The target was a MobA-like NTP transferase domain-containing protein from Caldisphaera.

Target sequence: MDYDIEIALIMAGGKGKRFGSSMKPFVEICGKPMIFNIINKTRKIFKFTIIAVSANVESFLHILKNKYKDVMLIYTTGIDYSIDIGIILDIIKERPIMIFPSDMPNITEETIKYVIKSTEDIKEDIITITDIHGNPIGISIVKGYNLKKWTNFALDNKNILNINTVEDFEKAKMMCND

Starting minibinder sequence: MKYYVIWLGNKKKKSREEYEKEFLEELKKFPNAKGRVIEENEDLIVFVGEFEDDDEAEEFYKKLKELRKKQ

A model of the two together, with the target as the first chain:
């Protein structure tokens, strides 16, 4: 049976506390809003791209809707990442779902496809993607409904940026060589 | 395609009945929308509005946001 993930969920409604602004997903890196990279990649790989937004990013919803007319928005609380994911997973029953953060300005299609293929035979209901040190990076695959049946999958992510702080953002800007 | 609006009520500020009335009064302005409670405990109630049209979902969301500001 072919392993096929039809749904990508991008989490973009948080407060951005470590960055100092809830506008973090829409901060421009290398000439475009950071979140556009992951949206562009998921639209190529998945049948449906869902973006979870909240009042924290309300002023930028117009930018998303003008650029991407075929993405689905879920309007969330924006209070807590884990609470919002749990609510969304109760609303959207289709499985599997692949969940992404909005702070990866340079993740590639190749990396996403590698993760999908490498986790194909893992039987747990939730697969949390980590770096080589076991730290979650914000990517998960939800294959089922039993939240107690989970495992980690380590990814060598040395070339993948996560933008958590203003310092991370400044480092990412210095890497723009276009 | 479906569009969802999540609304959370703090039961220490208002009763479940007050939140439900506010939610349903705004939701009824959208005849094709559906609403339900998906979770409730002593402290919190979670409503979901389900829409066929994203513009209606965003409009409903903005109206709920305005209700929160009046609290």
């Amino acid at each position: 049976m072919d392993y096929d993930i039809e749904i990508a969920l991008i989490m973009a409604g948080g407060k951005g506390k470590r960055f100092g602004s809830s506008m973090k997903p829409f901060v421009e890196i290398c000439g475009k809003p950071m979140i556009f990279n992951i949206i562009n990649k998921t639209r190529k790989i998945f049948k449906f791209t869902i973006i979870a937004v909240s009042a924290n990013v309300e002023s930028f919803l117009h930018i998303l809707k003008n650029k991407y007319k075929d993405v689905m928005l879920i309007y969330t609380t924006g209070i807590d990442y884990s609470i919002d994911i749990g609510i969304i997973l109760d609303i959207i029953k289709e499985r599997p779902i692949m969940i992404f953060p909005s702070d990866m300005p340079n993740i590639t299609e190749e990396t996403i496809k590698y993760v999908i293929k490498s986790t194909e035979d893992i039987k747990e209901d939730i697969i949390t993607i980590t770096d080589i040190h076991g730290n979650p990076i914000g990517i998960s695959i939800v294959k089922g409904y039993n939240l107690k049946k989970w495992t980690n999958f380590a990814l060598d992510n040395k070339n993948i940026l996560n933008i958590n702080t203003v310092e991370d953002f400044e480092k990412a800007k210095m890497m723009c060589n276009d | 395609m479906k569009y969802y609006v999540i609304w959370l009520g703090n039961k220490k500020k208002k009763s479940r009945e007050e939140y439900e009335k506010e939610f349903l009064e705004e939701l009824k302005k959208f005849p094709n929308a559906k609403g339900r409670v998906i979770e409730e405990n002593e402290d919190l109630i979670v409503f979901v509005g389900e829409f066929e049209d994203d513009d209606e979902a965003e409009e409903f969301y903005k109206k709920l946001k305005e209700l929160r500001k009046k609290q």

All structures and changes in binding described here were computational predictions, and none was checked by experiment.

The first mutant carried D54S in the binder's second helix, where the aspartate formed a salt bridge with target K65 and a hydrogen bond to target Y75. It was predicted to bind more weakly than the starting design, which remained the template. No reliable complex emerged. Serine is short and uncharged, and may have been unable to maintain either interaction.

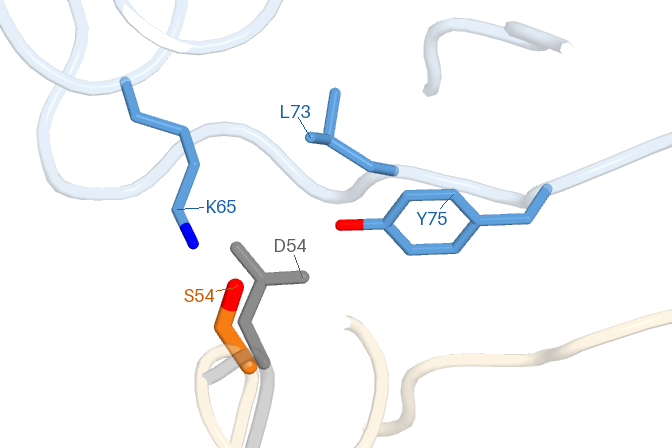
D54S beside target K65, L73 and Y75, with the old side chain in gray, the new one in orange and target residues in blue. Throughout, dashed lines are the polar contacts of just the one model drawn; a bond that most other predictions lack is treated as absent in the text.

I6K altered the binder's first strand. The isoleucine paired through its backbone with target Y75 and rested its side chain on target T76, I87 and I91. Predicted affinity decreased, and the substitution was dropped. The mutant could not be placed with confidence, plausibly because a charged amine is costly to bury against a largely nonpolar patch.

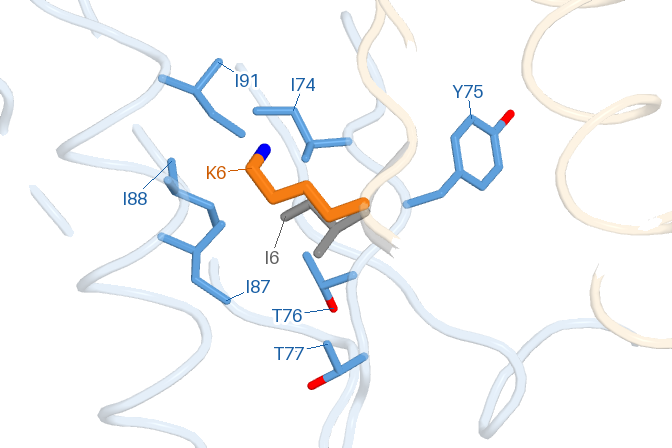
I6K, overlaid on the template's pose, among target I74, Y75, T76, T77, I87, I88 and I91.

Binder E58, in the second helix, formed a salt bridge with target K65 and lay against target Y75. Replacing it in E58I was expected to reduce affinity, so glutamate stayed. The binding mode became uncertain. Isoleucine offers nonpolar surface but cannot pair with a lysine, which suggested that the charge mattered here.

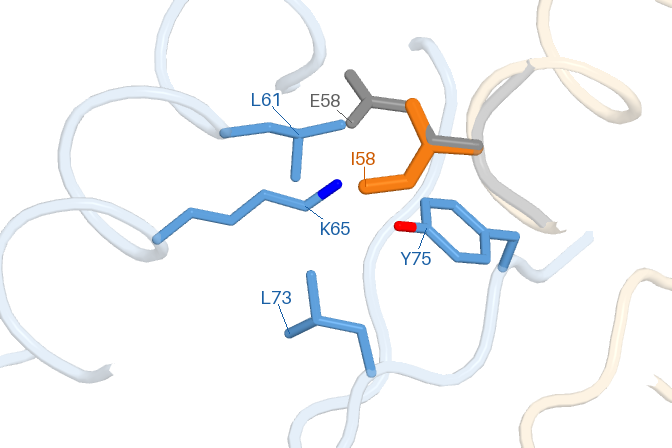
E58I, overlaid on the template's pose, with target L61, K65, L73 and Y75.

D54N exchanged the binder aspartate that engaged target K65 and Y75 for its neutral amide. This substitution was predicted to impair binding and was set aside. Again there was no dependable model of the complex. Asparagine preserves size and hydrogen bonding capacity, so this particular template may have relied on the salt bridge.

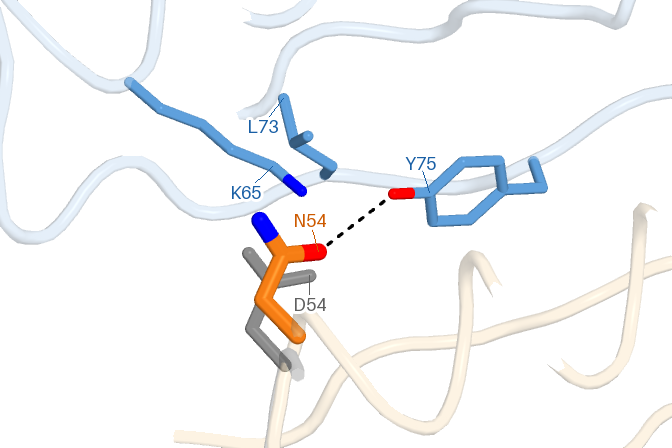
D54N beside target K65, L73 and Y75.

K2E reversed a charge near the start of the binder's first strand, where the lysine only grazed target M72. Predicted affinity was essentially unchanged, and the template was kept. The glutamate brushed target M72 and L73, and binder Y4 gained a backbone hydrogen bond to target L73, while binder E39 came near the like-charged target D90. The charge at position 2 seemed to matter little.

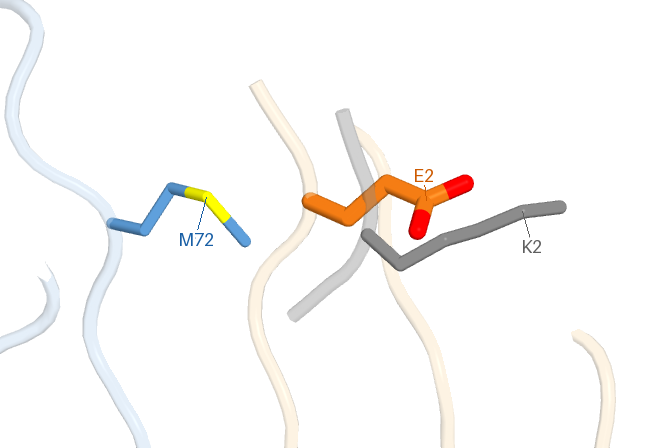
K2E next to target M72.

In the second helix, binder K65 touched target A55 and formed a salt bridge with target E58. The K65R mutant was predicted to bind more tightly and became the template. Arginine kept both interactions, and binder Y3 now packed against target L73. The broad guanidinium group may have engaged the carboxylate more effectively, although the similar contacts left the cause open.

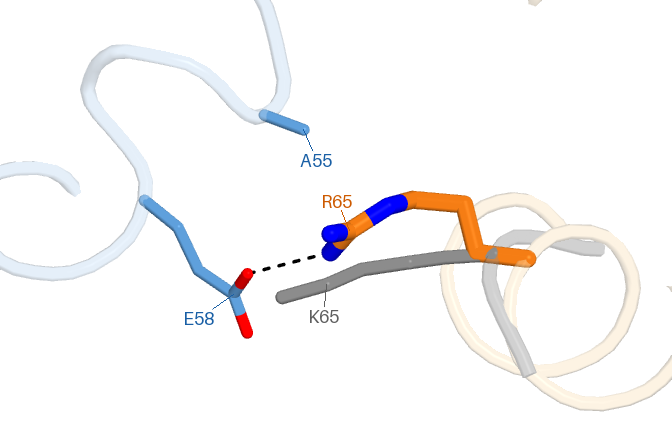
K65R with target A55 and E58.

K2I placed a branched, nonpolar residue where the binder's lysine skimmed target M72. No appreciable change in affinity was expected, and the substitution was not adopted. Isoleucine made only glancing contact with target M72 and L73, and binder E39 again approached target D90. Like glutamate, it apparently lay too far toward the edge to contribute.

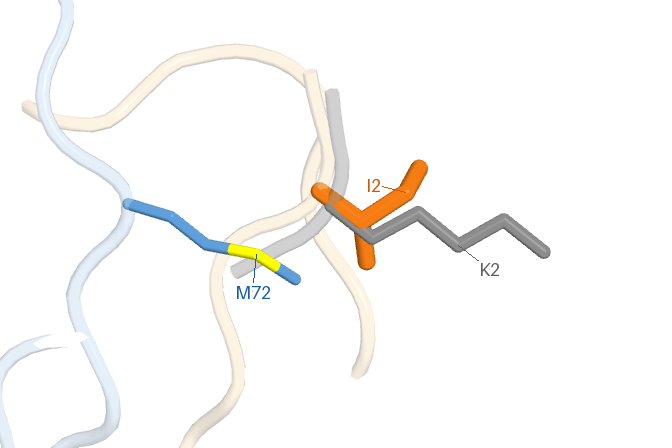
K2I next to target M72.

Y61W enlarged an aromatic residue of the binder's second helix. The tyrosine had packed against target S54, A55 and Y75 and hydrogen bonded to the backbone of target A55 and T76. Predicted affinity increased, and tryptophan joined R65 in the template. The indole lost those hydrogen bonds but kept the packing and extended it to target E58 and L61. Wider coverage of the target probably outweighed the loss of the hydroxyl.

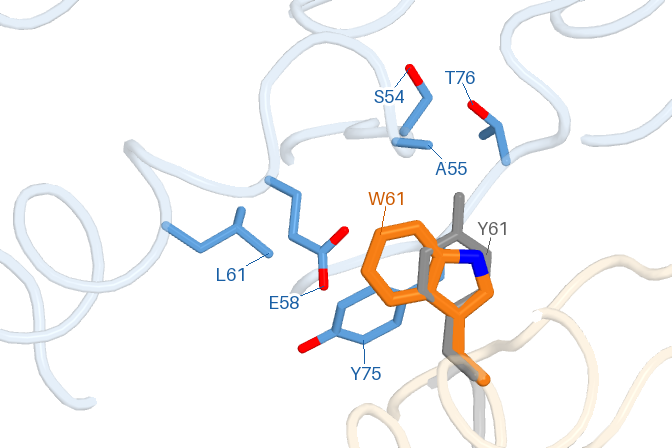
Y61W among target S54, A55, E58, L61, Y75 and T76.

D54N was then made in the template containing R65 and W61, where the aspartate still formed its salt bridge with target K65 and its hydrogen bond to target Y75. Here it was predicted to improve binding and was carried forward. Asparagine kept the hydrogen bond without the salt bridge, and binder M1 lost contact with target D70. The contacts did not explain the gain. The intervening substitutions may have made this charge dispensable, since the same change had fared the opposite way in the starting design.

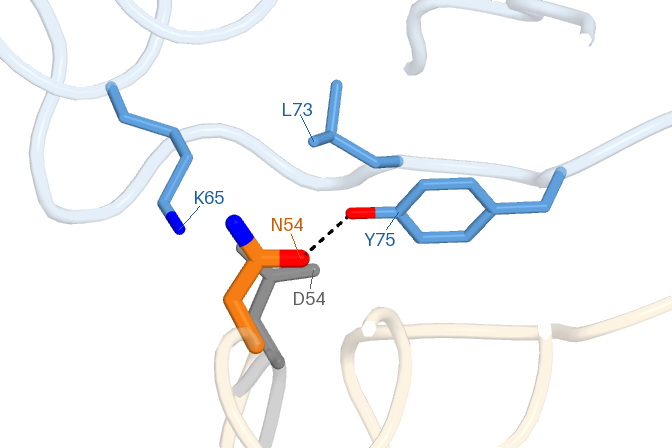
D54N in the template containing R65 and W61, beside target K65, L73 and Y75.

The neighboring binder residue, D55, formed a salt bridge with target K65 in the new template. D55A was expected to reduce affinity sharply and was rejected. The mutant had no well-defined position on the target. With position 54 already neutral, removing another carboxylate probably left the target lysine with too little complementary charge.

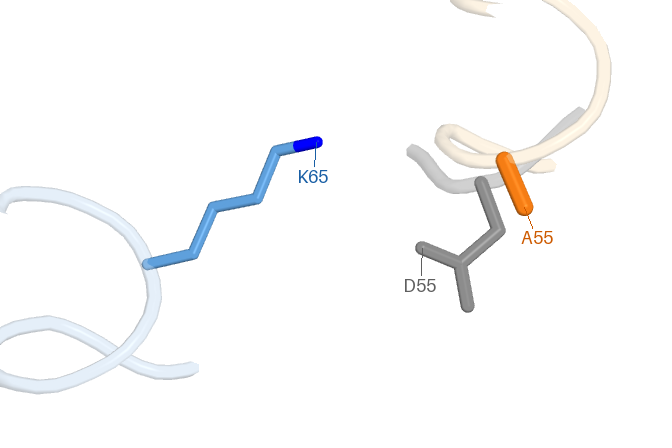
D55A near target K65.

E25K reversed a charge in the binder's first helix, at a residue with no persistent target contact. The mutant was predicted to bind about as tightly as the template, which was retained. Lysine likewise made no lasting contact, consistent with a position outside the interface.

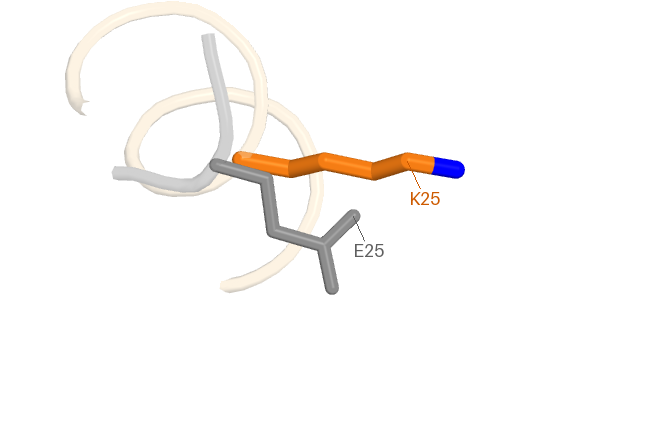
E25K, with no target residue close enough to be shown.

V46M lengthened a side chain in the binder's third strand that rested against target I87. Predicted affinity decreased steeply, so valine was kept. No trustworthy arrangement of the complex was obtained. Methionine is also nonpolar, so shape was the likelier problem: the longer chain may have crowded the target helix, or supported the strand less well than a β-branched residue.

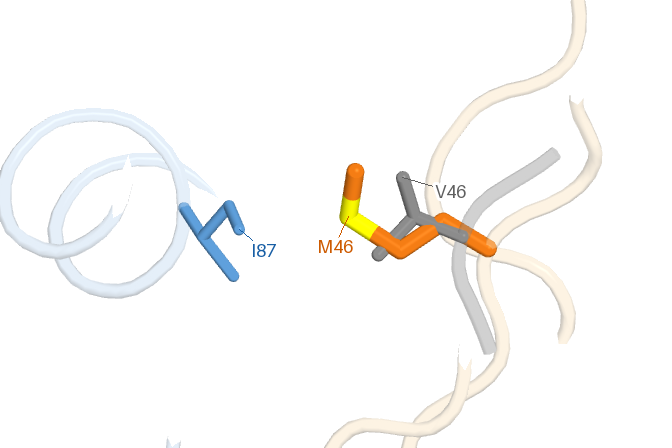
V46M facing target I87.

Binder K62, in the second helix, lay against target E58 and formed a salt bridge with it. K62R left predicted affinity about the same and was not carried forward. Arginine gave up the salt bridge and only brushed the glutamate, while binder M1 regained contact with target D70. This ion pair may have been secondary, since binder R65 also served target E58 in the template.

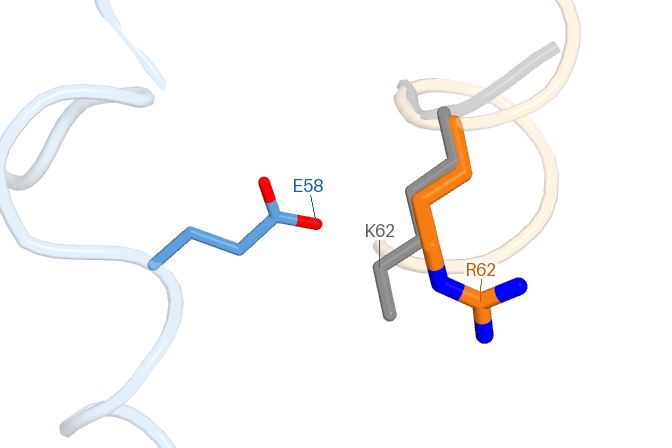
K62R near target E58.

I6Y introduced an aromatic ring into the first strand, where the binder's isoleucine now touched target I74, T76, I87 and I91 and still paired with the backbone of target Y75. The mutant was predicted to bind far more weakly and was discarded. Its placement was unresolved. Taken with I6K, this suggested a snug, nonpolar site that accommodated neither a long charged chain nor a bulky phenol.

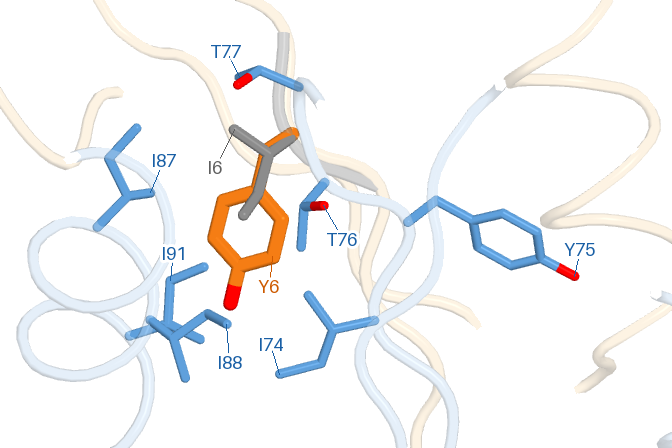
I6Y, overlaid on the template's pose, among target I74, Y75, T76, T77, I87, I88 and I91.

R65H replaced the binder arginine that formed a salt bridge with target E58. It was predicted to impair binding severely, and arginine stayed. Histidine touched target A55 but made no salt bridge. Binder Y4 also lost its backbone hydrogen bond to target L73, binder I6 lost contact with target I74, and binder E39 moved away from target D90. Shorter and mostly neutral, histidine probably could not supply the far-reaching positive charge that lysine and arginine both provided.

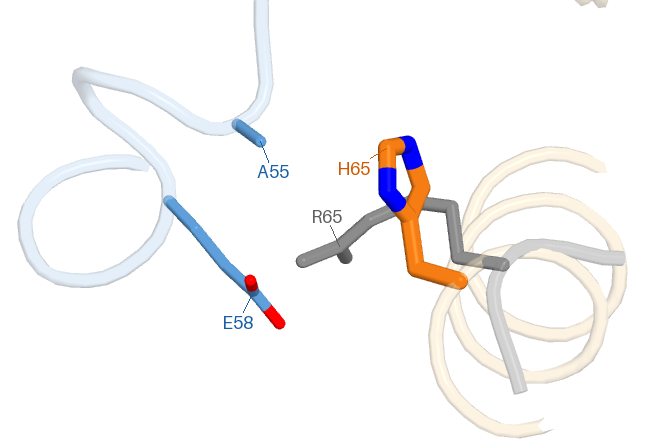
R65H with target A55 and E58.

F60L reduced the size of a residue in the binder's second helix that had no steady contact with the target. The substitution was expected to enhance affinity and entered the template. Leucine also stayed clear of the target, but binder I6 gained contact with target T77, binder N54 packed against target K65, and binder W61 hydrogen bonded to the backbone of target T76. The effect was presumably indirect, perhaps through repacking that seated the helix and strand more favorably.

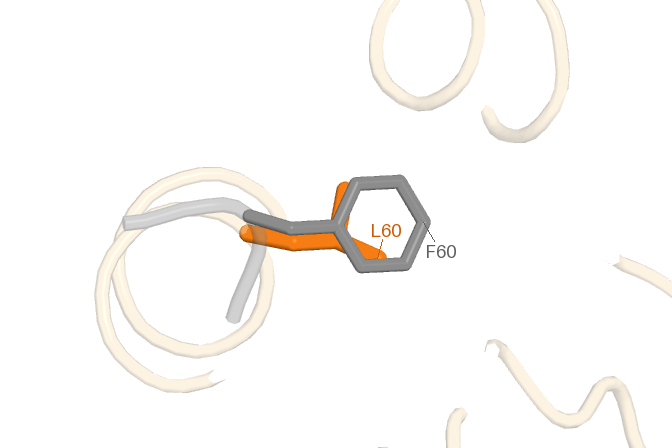
F60L, with no target residue near enough to be drawn.

E40V removed a charge from the binder's second strand, at a residue that made no sustained contact with the target. Predicted affinity decreased, and the template stood. Valine made no contact either, but binder I38 lost its packing against target I91, and binder E39 drew away from target D90. A small shift of the strand may have cost more in nonpolar contact than it saved in charge repulsion.

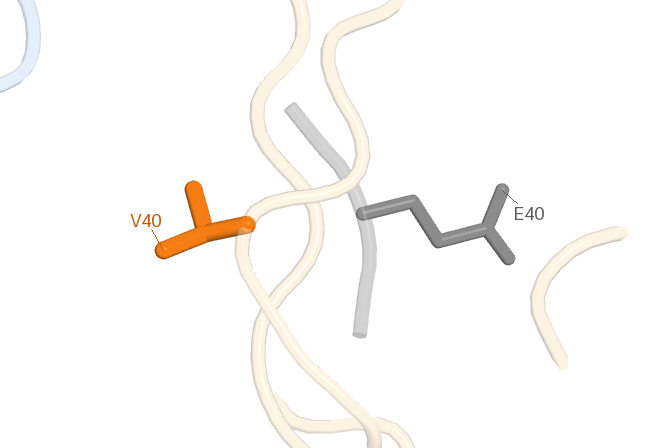
E40V, with no target residue within drawing range.

The best design therefore combined K65R, Y61W, D54N and F60L, and was predicted to bind far more tightly than the starting design, with a confidently modelled interface.

Final sequence: MKYYVIWLGNKKKKSREEYEKEFLEELKKFPNAKGRVIEENEDLIVFVGEFEDNDEAEELWKKLRELRKKQ

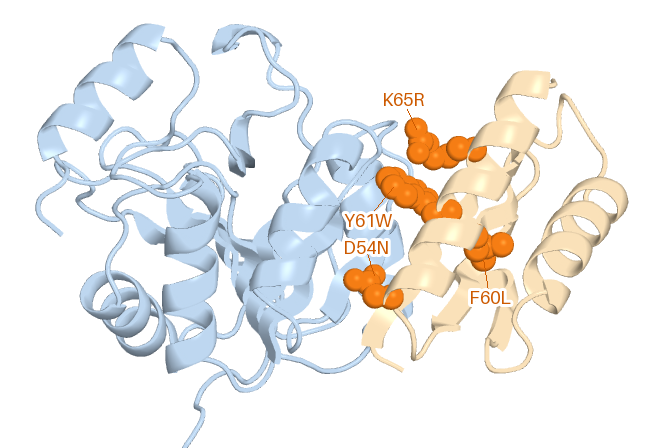
The final complex, with the target in pale blue, the binder in pale orange and the side chains that differ from the start as orange spheres.

Overall, the predictions favored a binder whose first strand paired, through K2, Y4 and I6, with the backbone of target L73 and Y75. Beside this pairing, binder Y4, I6, I38, V46 and V48 covered the nonpolar surface around target I87 and I91. Compact, branched side chains suited positions 6 and 46, where the longer, bulkier or charged replacements tried were disfavored.

On the second helix, the predictions favored tryptophan at position 61, spanning target S54, A55, L61 and Y75, with complementary charges on either side: acidic binder residues at 55 and 58 for target K65, and arginine at 65 for target E58. Removing any of these charges reduced predicted affinity. Position 54 favored a hydrogen bonding partner for target Y75, with asparagine preferred to aspartate only once R65 and W61 were present. Positions 2, 25 and 62 tolerated the changes tried, whereas leucine at 60 and glutamate at 40 were preferred without touching the target, so residues outside the contact surface could not be assumed to be neutral.